# Designing a minibinder against a Streptomyces XRE family regulator

The target is an XRE family transcriptional regulator from Streptomyces.

Target sequence: MIRRMNTDSSLDFAARFRRVISVIYPKDLGRPWRDSEIAEGTGLSGTYIGNLRKGTQKPSLENAVKIAKFFGVPLDYFSDSATALAVERDLRKIEALRDARVERIAMRAAGLPPEMQDAALTVVEQLRKAVGLPDGGDDGGDGDDGSDGGDSGDGGGDDRSGGSTPATGRTTDPSGDRPSA

Starting minibinder: SEEERERIRAILRELIERAPGRFRPPLEDVEEEYGKGEGIKIGLQLIIWVLENSSIKDPRIDELLDELEELVRRM

Predicted complex (target, then binder):
Amino acid sequence: MIRRMNTDSSLDFAARFRRVISVIYPKDLGRPWRDSEIAEGTGLSGTYIGNLRKGTQKPSLENAVKIAKFFGVPLDYFSDSATALAVERDLRKIEALRDARVERIAMRAAGLPPEMQDAALTVVEQLRKAVGLPDGGDDGGDGDDGSDGGDSGDGGGDDRSGGSTPATGRTTDPSGDRPSA
Amino acid sequence: SEEERERIRAILRELIERAPGRFRPPLEDVEEEYGKGEGIKIGLQLIIWVLENSSIKDPRIDELLDELEELVRRM
């Protein structure tokens, strides 16, 4: 009867479930789904959803499929480490988009022109990068690092190479490289 | 231009329809802001970046993102 699912903290359905609950919800709702709302959307009971969230119960395969569909994640998000990592990167970006929208709304309420709003959001992206969120590249008017001896080569390894709004021509996969483009 | 704006709206609608459901809320947010005419170039750039760097494997979405990126560049 004991399913030898990885009940260790490294792979835990409940932790993944709580994660998607906190990130994926409609704008109009303005908050994460409640257990009863998830239950309605999945055809499961609210008590069962609560037990899954707390980790006191684990789902059958069929019920995991219903939950995955409700949140729009692949079923393997809950069971495969590579898939979990890939989807987690998506979730971090979805969270960042929500945060940036809140900031845009506040700046519009304060009457900032759109170009100043864009500039401020670019700075916010650089700060998020500094604290370990997805990397935005090398813009944002941070000090004078690149003009002096800030040669590349200092382990610029794992940034998000497809960075958001790289203002430079880096996105050009060198258009000279693709003659048909 | 009005023609380019209509094309952007159409692309956003198709992205909402085709993208995995986890991206639907942020896509709907951007579509609503764009429809209100609020200058949201950075919002469009951010959603393009997110989808381009996501786990999505859908050539149609890639085509839509390429076209959207070009339209946004002209904004």
């Amino acid at each position: 009867m004991i399913r030898r699912m990885n009940t260790d903290s490294s792979l835990d359905f409940a932790a993944r479930f709580r994660r998607v609950i906190s990130v994926i919800y409609p704008k109009d709702l303005g908050r994460p789904w409640r257990d009863s709302e998830i239950a309605e959307g999945t055809g499961l009971s609210g008590t069962y959803i609560g037990n899954l969230r707390k980790g006191t119960q684990k789902p059958s395969l069929e019920n995991a499929v219903k939950i995955a569909k409700f949140f729009g994640v692949p079923l393997d998000y809950f069971s495969d480490s590579a898939t979990a990592l890939a989807v987690e990167r998506d979730l971090r970006k979805i969270e960042a988009l929500r945060d940036a929208r809140v900031e845009r709304i506040a700046m519009r309420a304060a009457g900032l022109p759109p170009e100043m709003q864009d500039a401020a959001l670019t700075v916010v992206e650089q700060l998020r990068k500094a604290v370990g969120l997805p990397d935005g590249g090398d813009d944002g008017g941070d000090g004078d690092d690149g003009s002096d001896g800030g040669d590349s080569g200092d382990g610029g390894g794992d940034d998000r190479s497809g960075g958001s709004t790289p203002a430079t021509g880096r996105t050009t996969d060198p258009s000279g490289d693709r003659p048909s483009a | 231009s009005e023609e380019e704006r209509e094309r952007i709206r159409a692309i956003l609608r198709e992205l909402i329809e085709r993208a995995p459901g986890r991206f639907r809320p942020p896509l709907e947010d951007v579509e609503e802001e764009y429809g209100k005419g609020e200058g949201i170039k950075i919002g469009l750039q951010l959603i393009i970046w997110v989808l381009e760097n996501s786990s999505i494997k859908d050539p149609r979405i890639d085509e839509l993102l390429d076209e959207l990126e070009e339209l946004v560049r002209r904004m």

Nothing here is measured in a lab: every structure and every effect is a computational prediction.

## Step 1: D29Y, I42R, S54R

The substitutions D29Y, I42R and S54R are together predicted to be deleterious. In the starting binder, D29 on helix 2 lies against target K27 and R101, I42 on helix 3 meets target D118 and L121, and loop residue S54 grazes target D90. The variant cannot be placed reliably, so its contacts are unknown. Removing an acid from between two basic side chains may be part of the cost. The starting design remains the incumbent, the best design so far.

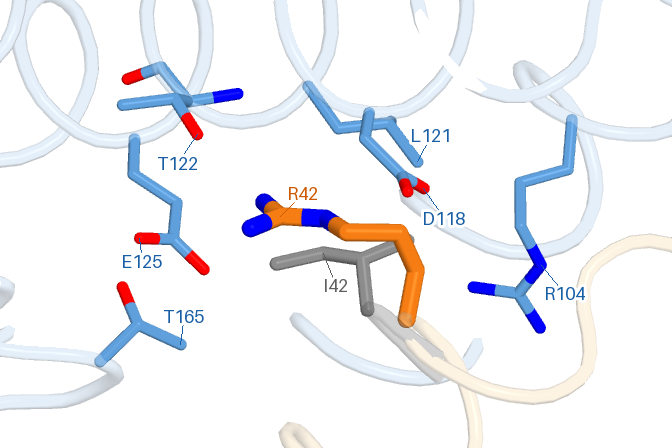
I42R overlaid on the earlier pose near target R104, D118, L121 and E125, with the old side chain gray, the new one orange and target residues blue. Dashes in these pictures mark polar contacts in a single prediction; the text counts only contacts that most of the models share.

## Step 2: D29E, E32D, V50A

With D29E, E32D and V50A, predicted affinity rises sharply. The longer E29 still rests against target K27 and R101, while the shorter D32 touches target K27 where E32 made a salt bridge. On helix 3, A50 keeps valine's neighbors, target K93 and L97.

The binder shifts, perhaps because a smaller residue at 50 lets it settle better, but such similar contacts do not explain the gain or single out a substitution. All three carry forward in the new incumbent.

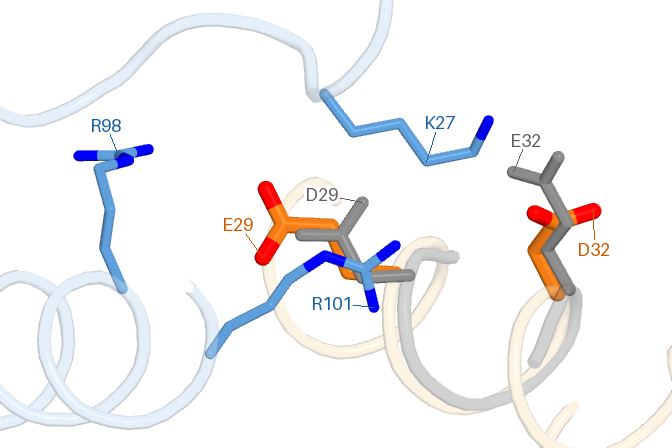
D29E and E32D with target K27, R98 and R101.

## Step 3: F23W, G43W

Introducing two tryptophans, F23W and G43W, brings a large predicted loss. In the incumbent, F23 on helix 2 sits against target D90 and I94, and G43 on helix 3 only brushes target R104. No dependable pose emerges for the variant. The combined bulk may be hard to accommodate in this particular sequence, though that says little about either tryptophan alone. The incumbent stays.

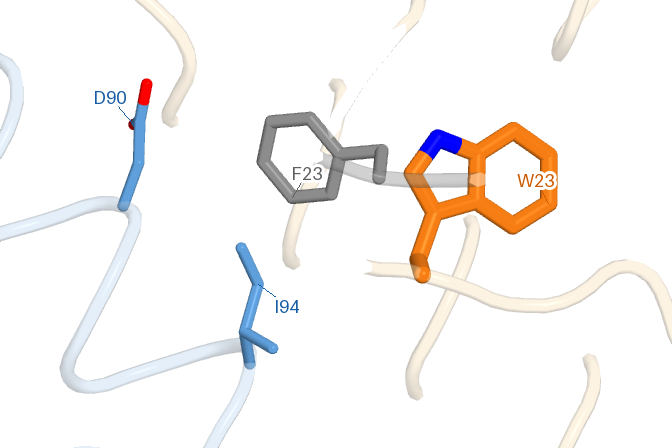
F23W overlaid on the earlier pose, beside target D90 and I94.

## Step 4: P26D, E33D, E38R

Predicted affinity falls steeply with P26D, E33D and E38R. Binder P26, on helix 2, covers the hydrophobic target residues I94 and L97. Aspartate there keeps L97 and forms a salt bridge with target R98, but gives up I94. The incumbent's E33 pairs with target R104 and R108, and its E38 with R108, whereas neither D33 nor R38 holds a steady contact.

The binder also moves, gaining some contacts elsewhere and losing others. A shortened acid and a reversed charge probably suit this arginine-rich stretch poorly, and none of the three is kept.

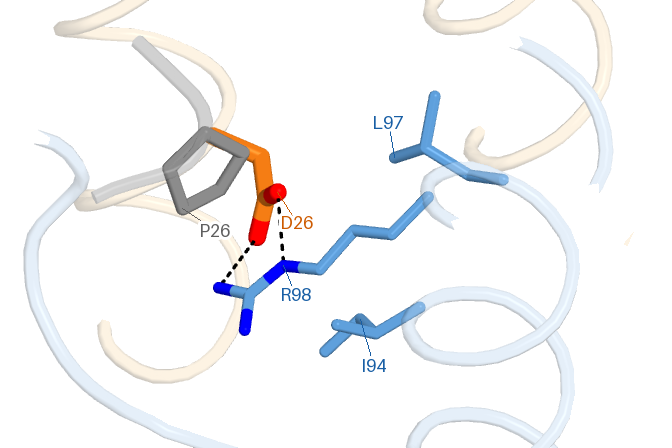
P26D with target I94, L97 and R98.

## Step 5: A50W, S54N

The pair A50W and S54N is predicted to be strongly deleterious. Binder A50 nestles against target K93 and L97, and S54 lightly touches target D90. The variant has no trustworthy placement to inspect. An indole ring may well be too large for a spot occupied by a methyl group, but S54N could also contribute. The incumbent is unchanged.

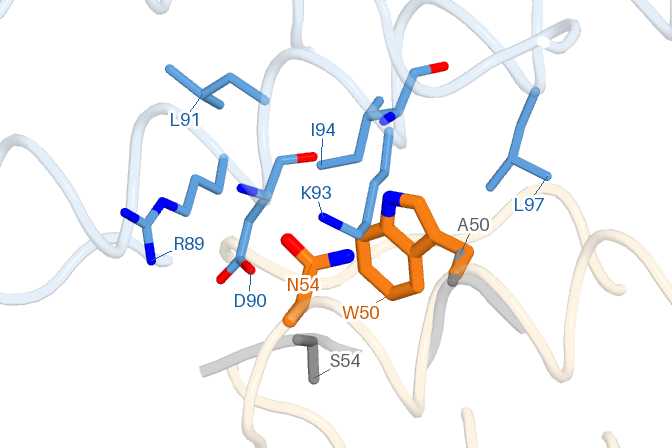
A50W and S54N overlaid on the earlier pose, near target D90, K93, I94 and L97.

## Step 6: R22Y, F23W

Combining R22Y with F23W gives a predicted gain. Binder R22 lay against target I24, D90 and I94, with a salt bridge to D90 and a hydrogen bond to the G72 backbone. Y22 keeps those neighbors and extends its packing to target G72, V73 and V87. It hydrogen bonds to D90, and its backbone bonds to that of G72. Next door, W23 retains phenylalanine's contacts with target D90 and I94 and adds a hydrogen bond to D90.

The pose shifts, parting binder P26 from target L97 and binder E38 from target R108. Aromatic rings that also donate hydrogen bonds seem well matched to a hydrophobic patch with an acid in it. Since F23W was also part of the loss in step 3, the accompanying substitution evidently matters. Both join the incumbent.

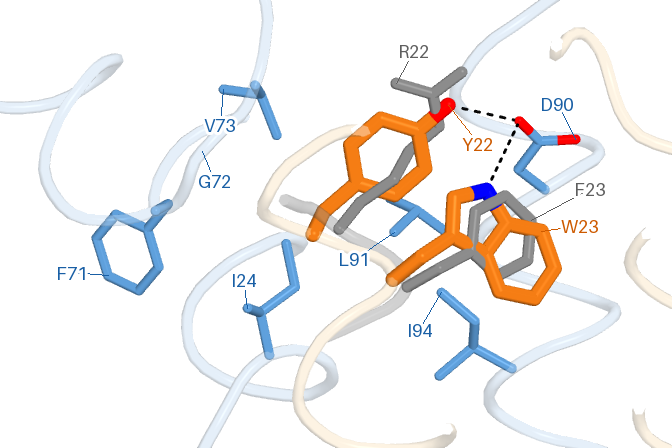
R22Y and F23W, with the old binder overlaid on the new pose, among target I24, G72, V73, D90 and I94.

## Step 7: D32H, E38Q, I47T

D32H, E38Q and I47T lower predicted affinity. In the current incumbent, D32 forms a salt bridge with target K27, despite lying near the like charge of target D28. H32 has no lasting contact. Binder Q38 just reaches target R108, and position 47 skims target L97 as either isoleucine or threonine. The lost charge pair is the most visible candidate for the decline, although the pose also moves. The set is dropped.

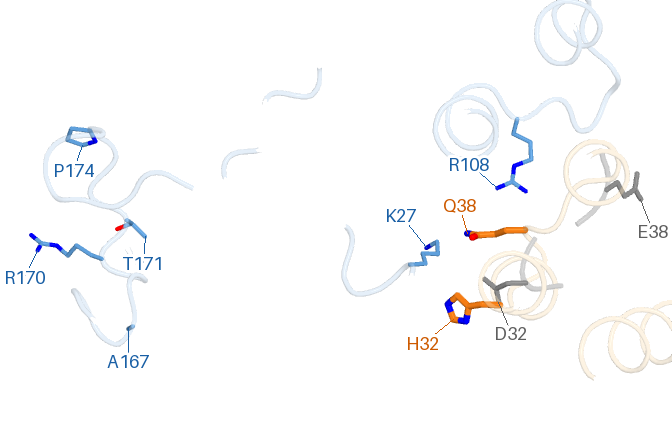
D32H and E38Q with target residues including K27 and R108.

## Step 8: E2R, G39P, G43W

The combination of E2R, G39P and G43W is predicted to be neutral. Binder positions 2 and 39 make no steady contact before or after. W43 does find partners in target A100 and R101, and as the binder shifts, its E38 gains a salt bridge to target R108 while its A50 leaves target L97. So tryptophan can fit at 43 in this setting, but the added contacts bring no net benefit. The incumbent stands.

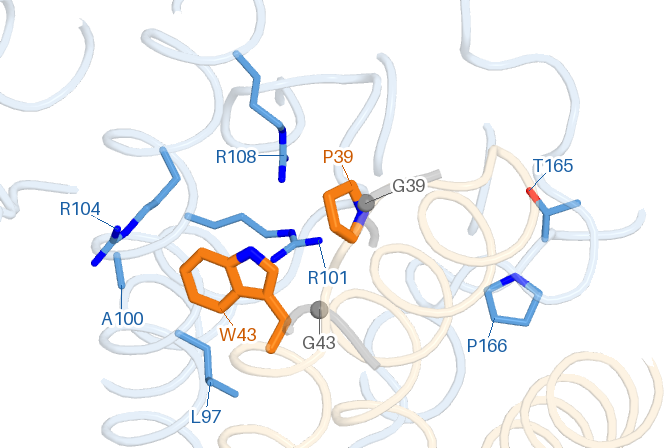
G43W and G39P with target L97, A100, R101, R104 and R108.

## Step 9: Y22L, K36H, R73D

A large predicted loss follows from Y22L, K36H and R73D. Binder K36 and R73 have no stable target partners, whereas Y22 touches target I24, G72, V73, V87, D90 and I94. The variant's placement is too uncertain to read. Leucine is hydrophobic but lacks both the flat ring and the hydroxyl, which makes Y22L the likeliest cause, though it is not tested alone. Nothing carries forward.

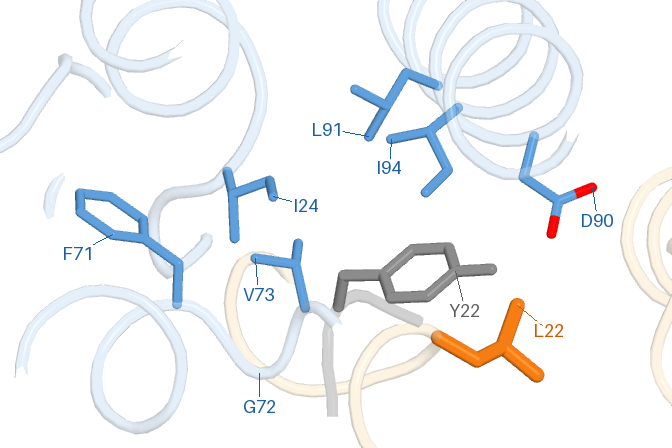
Y22L overlaid on the earlier pose, among target I24, G72, V73, D90 and I94.

## Step 10: P25S, K41P, E69D

Predicted affinity falls with P25S, K41P and E69D. The binder's P25 rests on the target's loop residues Y25 and P26, and serine trades that packing for hydrogen bonds to the backbone of target Y25 and K27. Binder positions 41 and 69 stay out of contact. In the shifted pose, binder I42 meets target R104, but Y22 loses its packing against target G72, and A50 against target L97.

The new hydrogen bonds may not repay the lost packing, and a proline at 41 could also distort helix 3. The incumbent is retained.

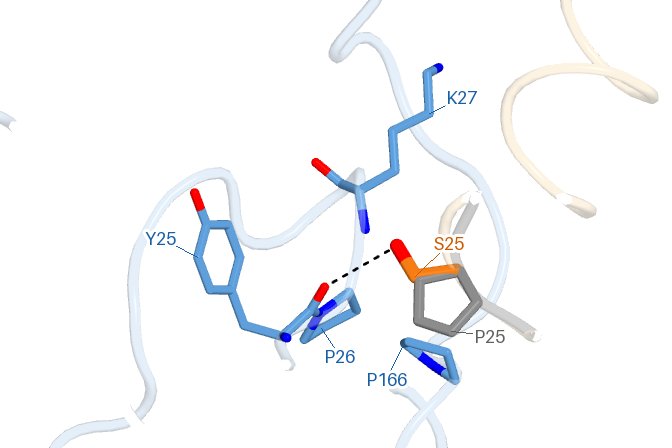
P25S, with the old binder overlaid on the new pose, beside target Y25, P26 and K27.

## Step 11: Y22P, A50V, S54E

Together, Y22P, A50V and S54E are predicted to be highly deleterious. No reliable complex is modelled, so any explanation rests on the incumbent's contacts. Proline at 22 removes the ring and hydroxyl and constrains a backbone that bonds to target G72. Valine restores bulk next to target L97, and E54 puts an acid near target D90. Any of these could hurt, and all are discarded.

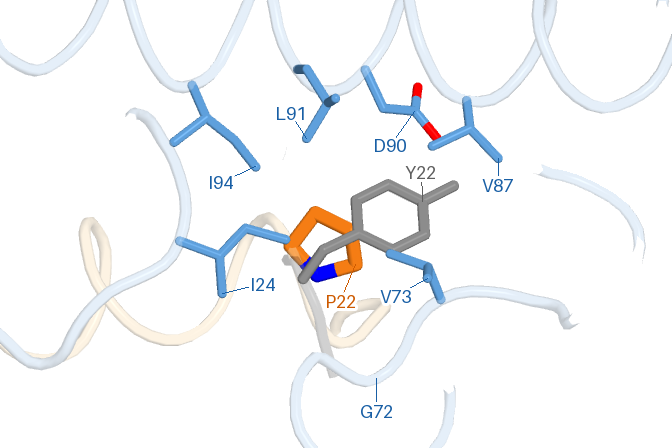
Y22P with target I24, G72, V73, V87, D90 and I94.

## Step 12: E31L, I40V, E69R

E31L, I40V and E69R leave predicted affinity about the same. None of these binder positions engages the target steadily with either side chain. Although the pose shifts, that lack of contact probably explains why even a charge reversal is tolerated. The incumbent keeps its place.

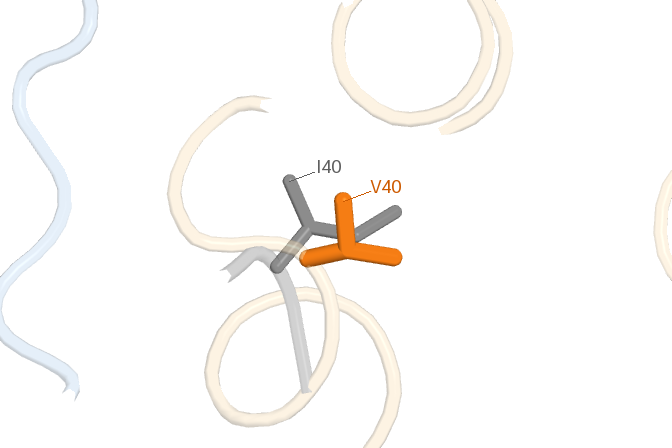
I40V, with the old binder overlaid on the new pose and no target residue close enough to draw.

## Step 13: R24Q, L46M

With R24Q and L46M, predicted affinity drops sharply. Binder R24 has no steady target contact, and L46 only grazes target L97 and A100. The variant cannot be positioned with confidence, and these sparse contacts do not explain so large a loss. Neither substitution is adopted.

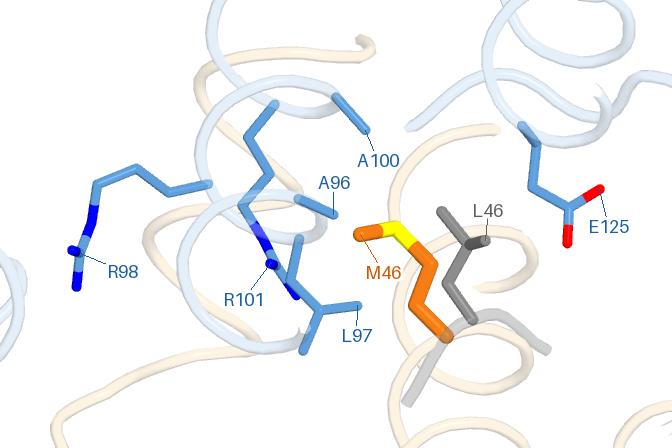
L46M overlaid on the earlier pose, near target A96, L97, A100 and R101.

## Step 14: Y22H, E31Y, Q45E

The set Y22H, E31Y and Q45E produces a large predicted loss. H22 preserves much of what tyrosine does, touching target I24, V73, V87 and D90 and hydrogen bonding to D90 and the G72 backbone. In the shifted pose, however, it no longer packs against target I94 or G72. Binder positions 31 and 45 remain without steady partners.

This suggests that hydrogen bonds at 22 are not enough without the larger ring's coverage, though indirect effects of the other two substitutions are possible. The incumbent stays.

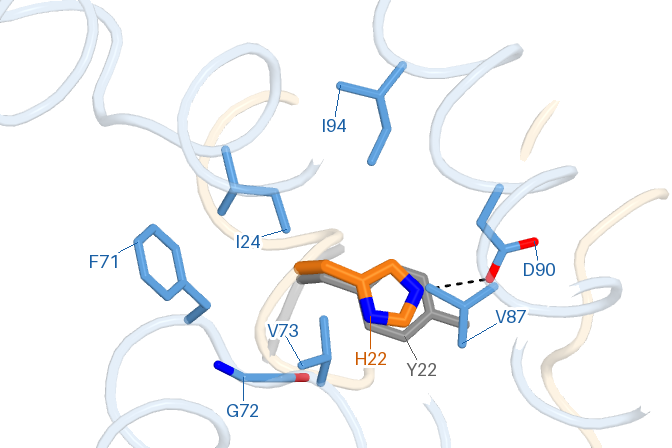
Y22H with target I24, G72, V73, V87, D90 and I94.

## Step 15: E33P, I42V

E33P and I42V are predicted to be deleterious. Binder E33 forms salt bridges with target R101 and R104, and proline loses both. V42 picks up a contact with target A106 as the pose moves. As with E33D in step 4, the loss coincides with position 33 letting go of the arginines, and proline may also strain helix 2. The pair is not kept.

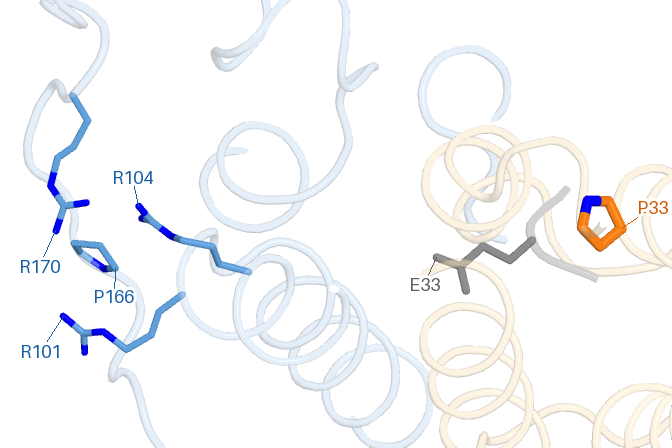
E33P with target residues including R101 and R104.

## The resulting design

The best design overall is the incumbent from step 6, carrying R22Y, F23W, D29E, E32D and V50A. It represents a large predicted gain over the start, and its interface is modelled with confidence.

Final sequence: SEEERERIRAILRELIERAPGYWRPPLEEVEDEYGKGEGIKIGLQLIIWALENSSIKDPRIDELLDELEELVRRM

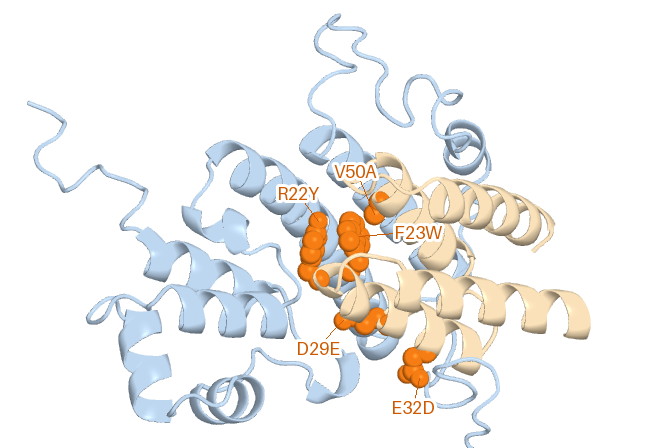
The final complex, with the target pale blue, the binder pale orange and side chains that differ from the start as orange spheres.

## What this target wants from a binder

The predictions favor large aromatic side chains that can donate hydrogen bonds at binder positions 22 and 23. Tyrosine and tryptophan together cover target I24, V73, V87 and I94, and both bond to target D90, as does binder S55. Binder prolines 25 and 26 add compact nonpolar packing, the first against target Y25 and P26 and the second against target I94.

Farther along helix 2, the predictions favor acids facing the target's basic residues: E29 pairs with target R98, D32 with target K27, and E33 with target R101 and R104, where glutamate's reach appears useful. On helix 3, the preferred design sets W49 against target K93 and L133, with a small alanine at 50 beside target L97.

The predictions disfavor variants that put leucine, proline or histidine at 22, replace the interface prolines with polar residues, break the charge pairs at 32 or 33, or enlarge A50. Changes to S54, and the R24Q and L46M pair, also call for caution despite their slight contacts. Because substitutions always come in groups here, these preferences are inferences from combinations.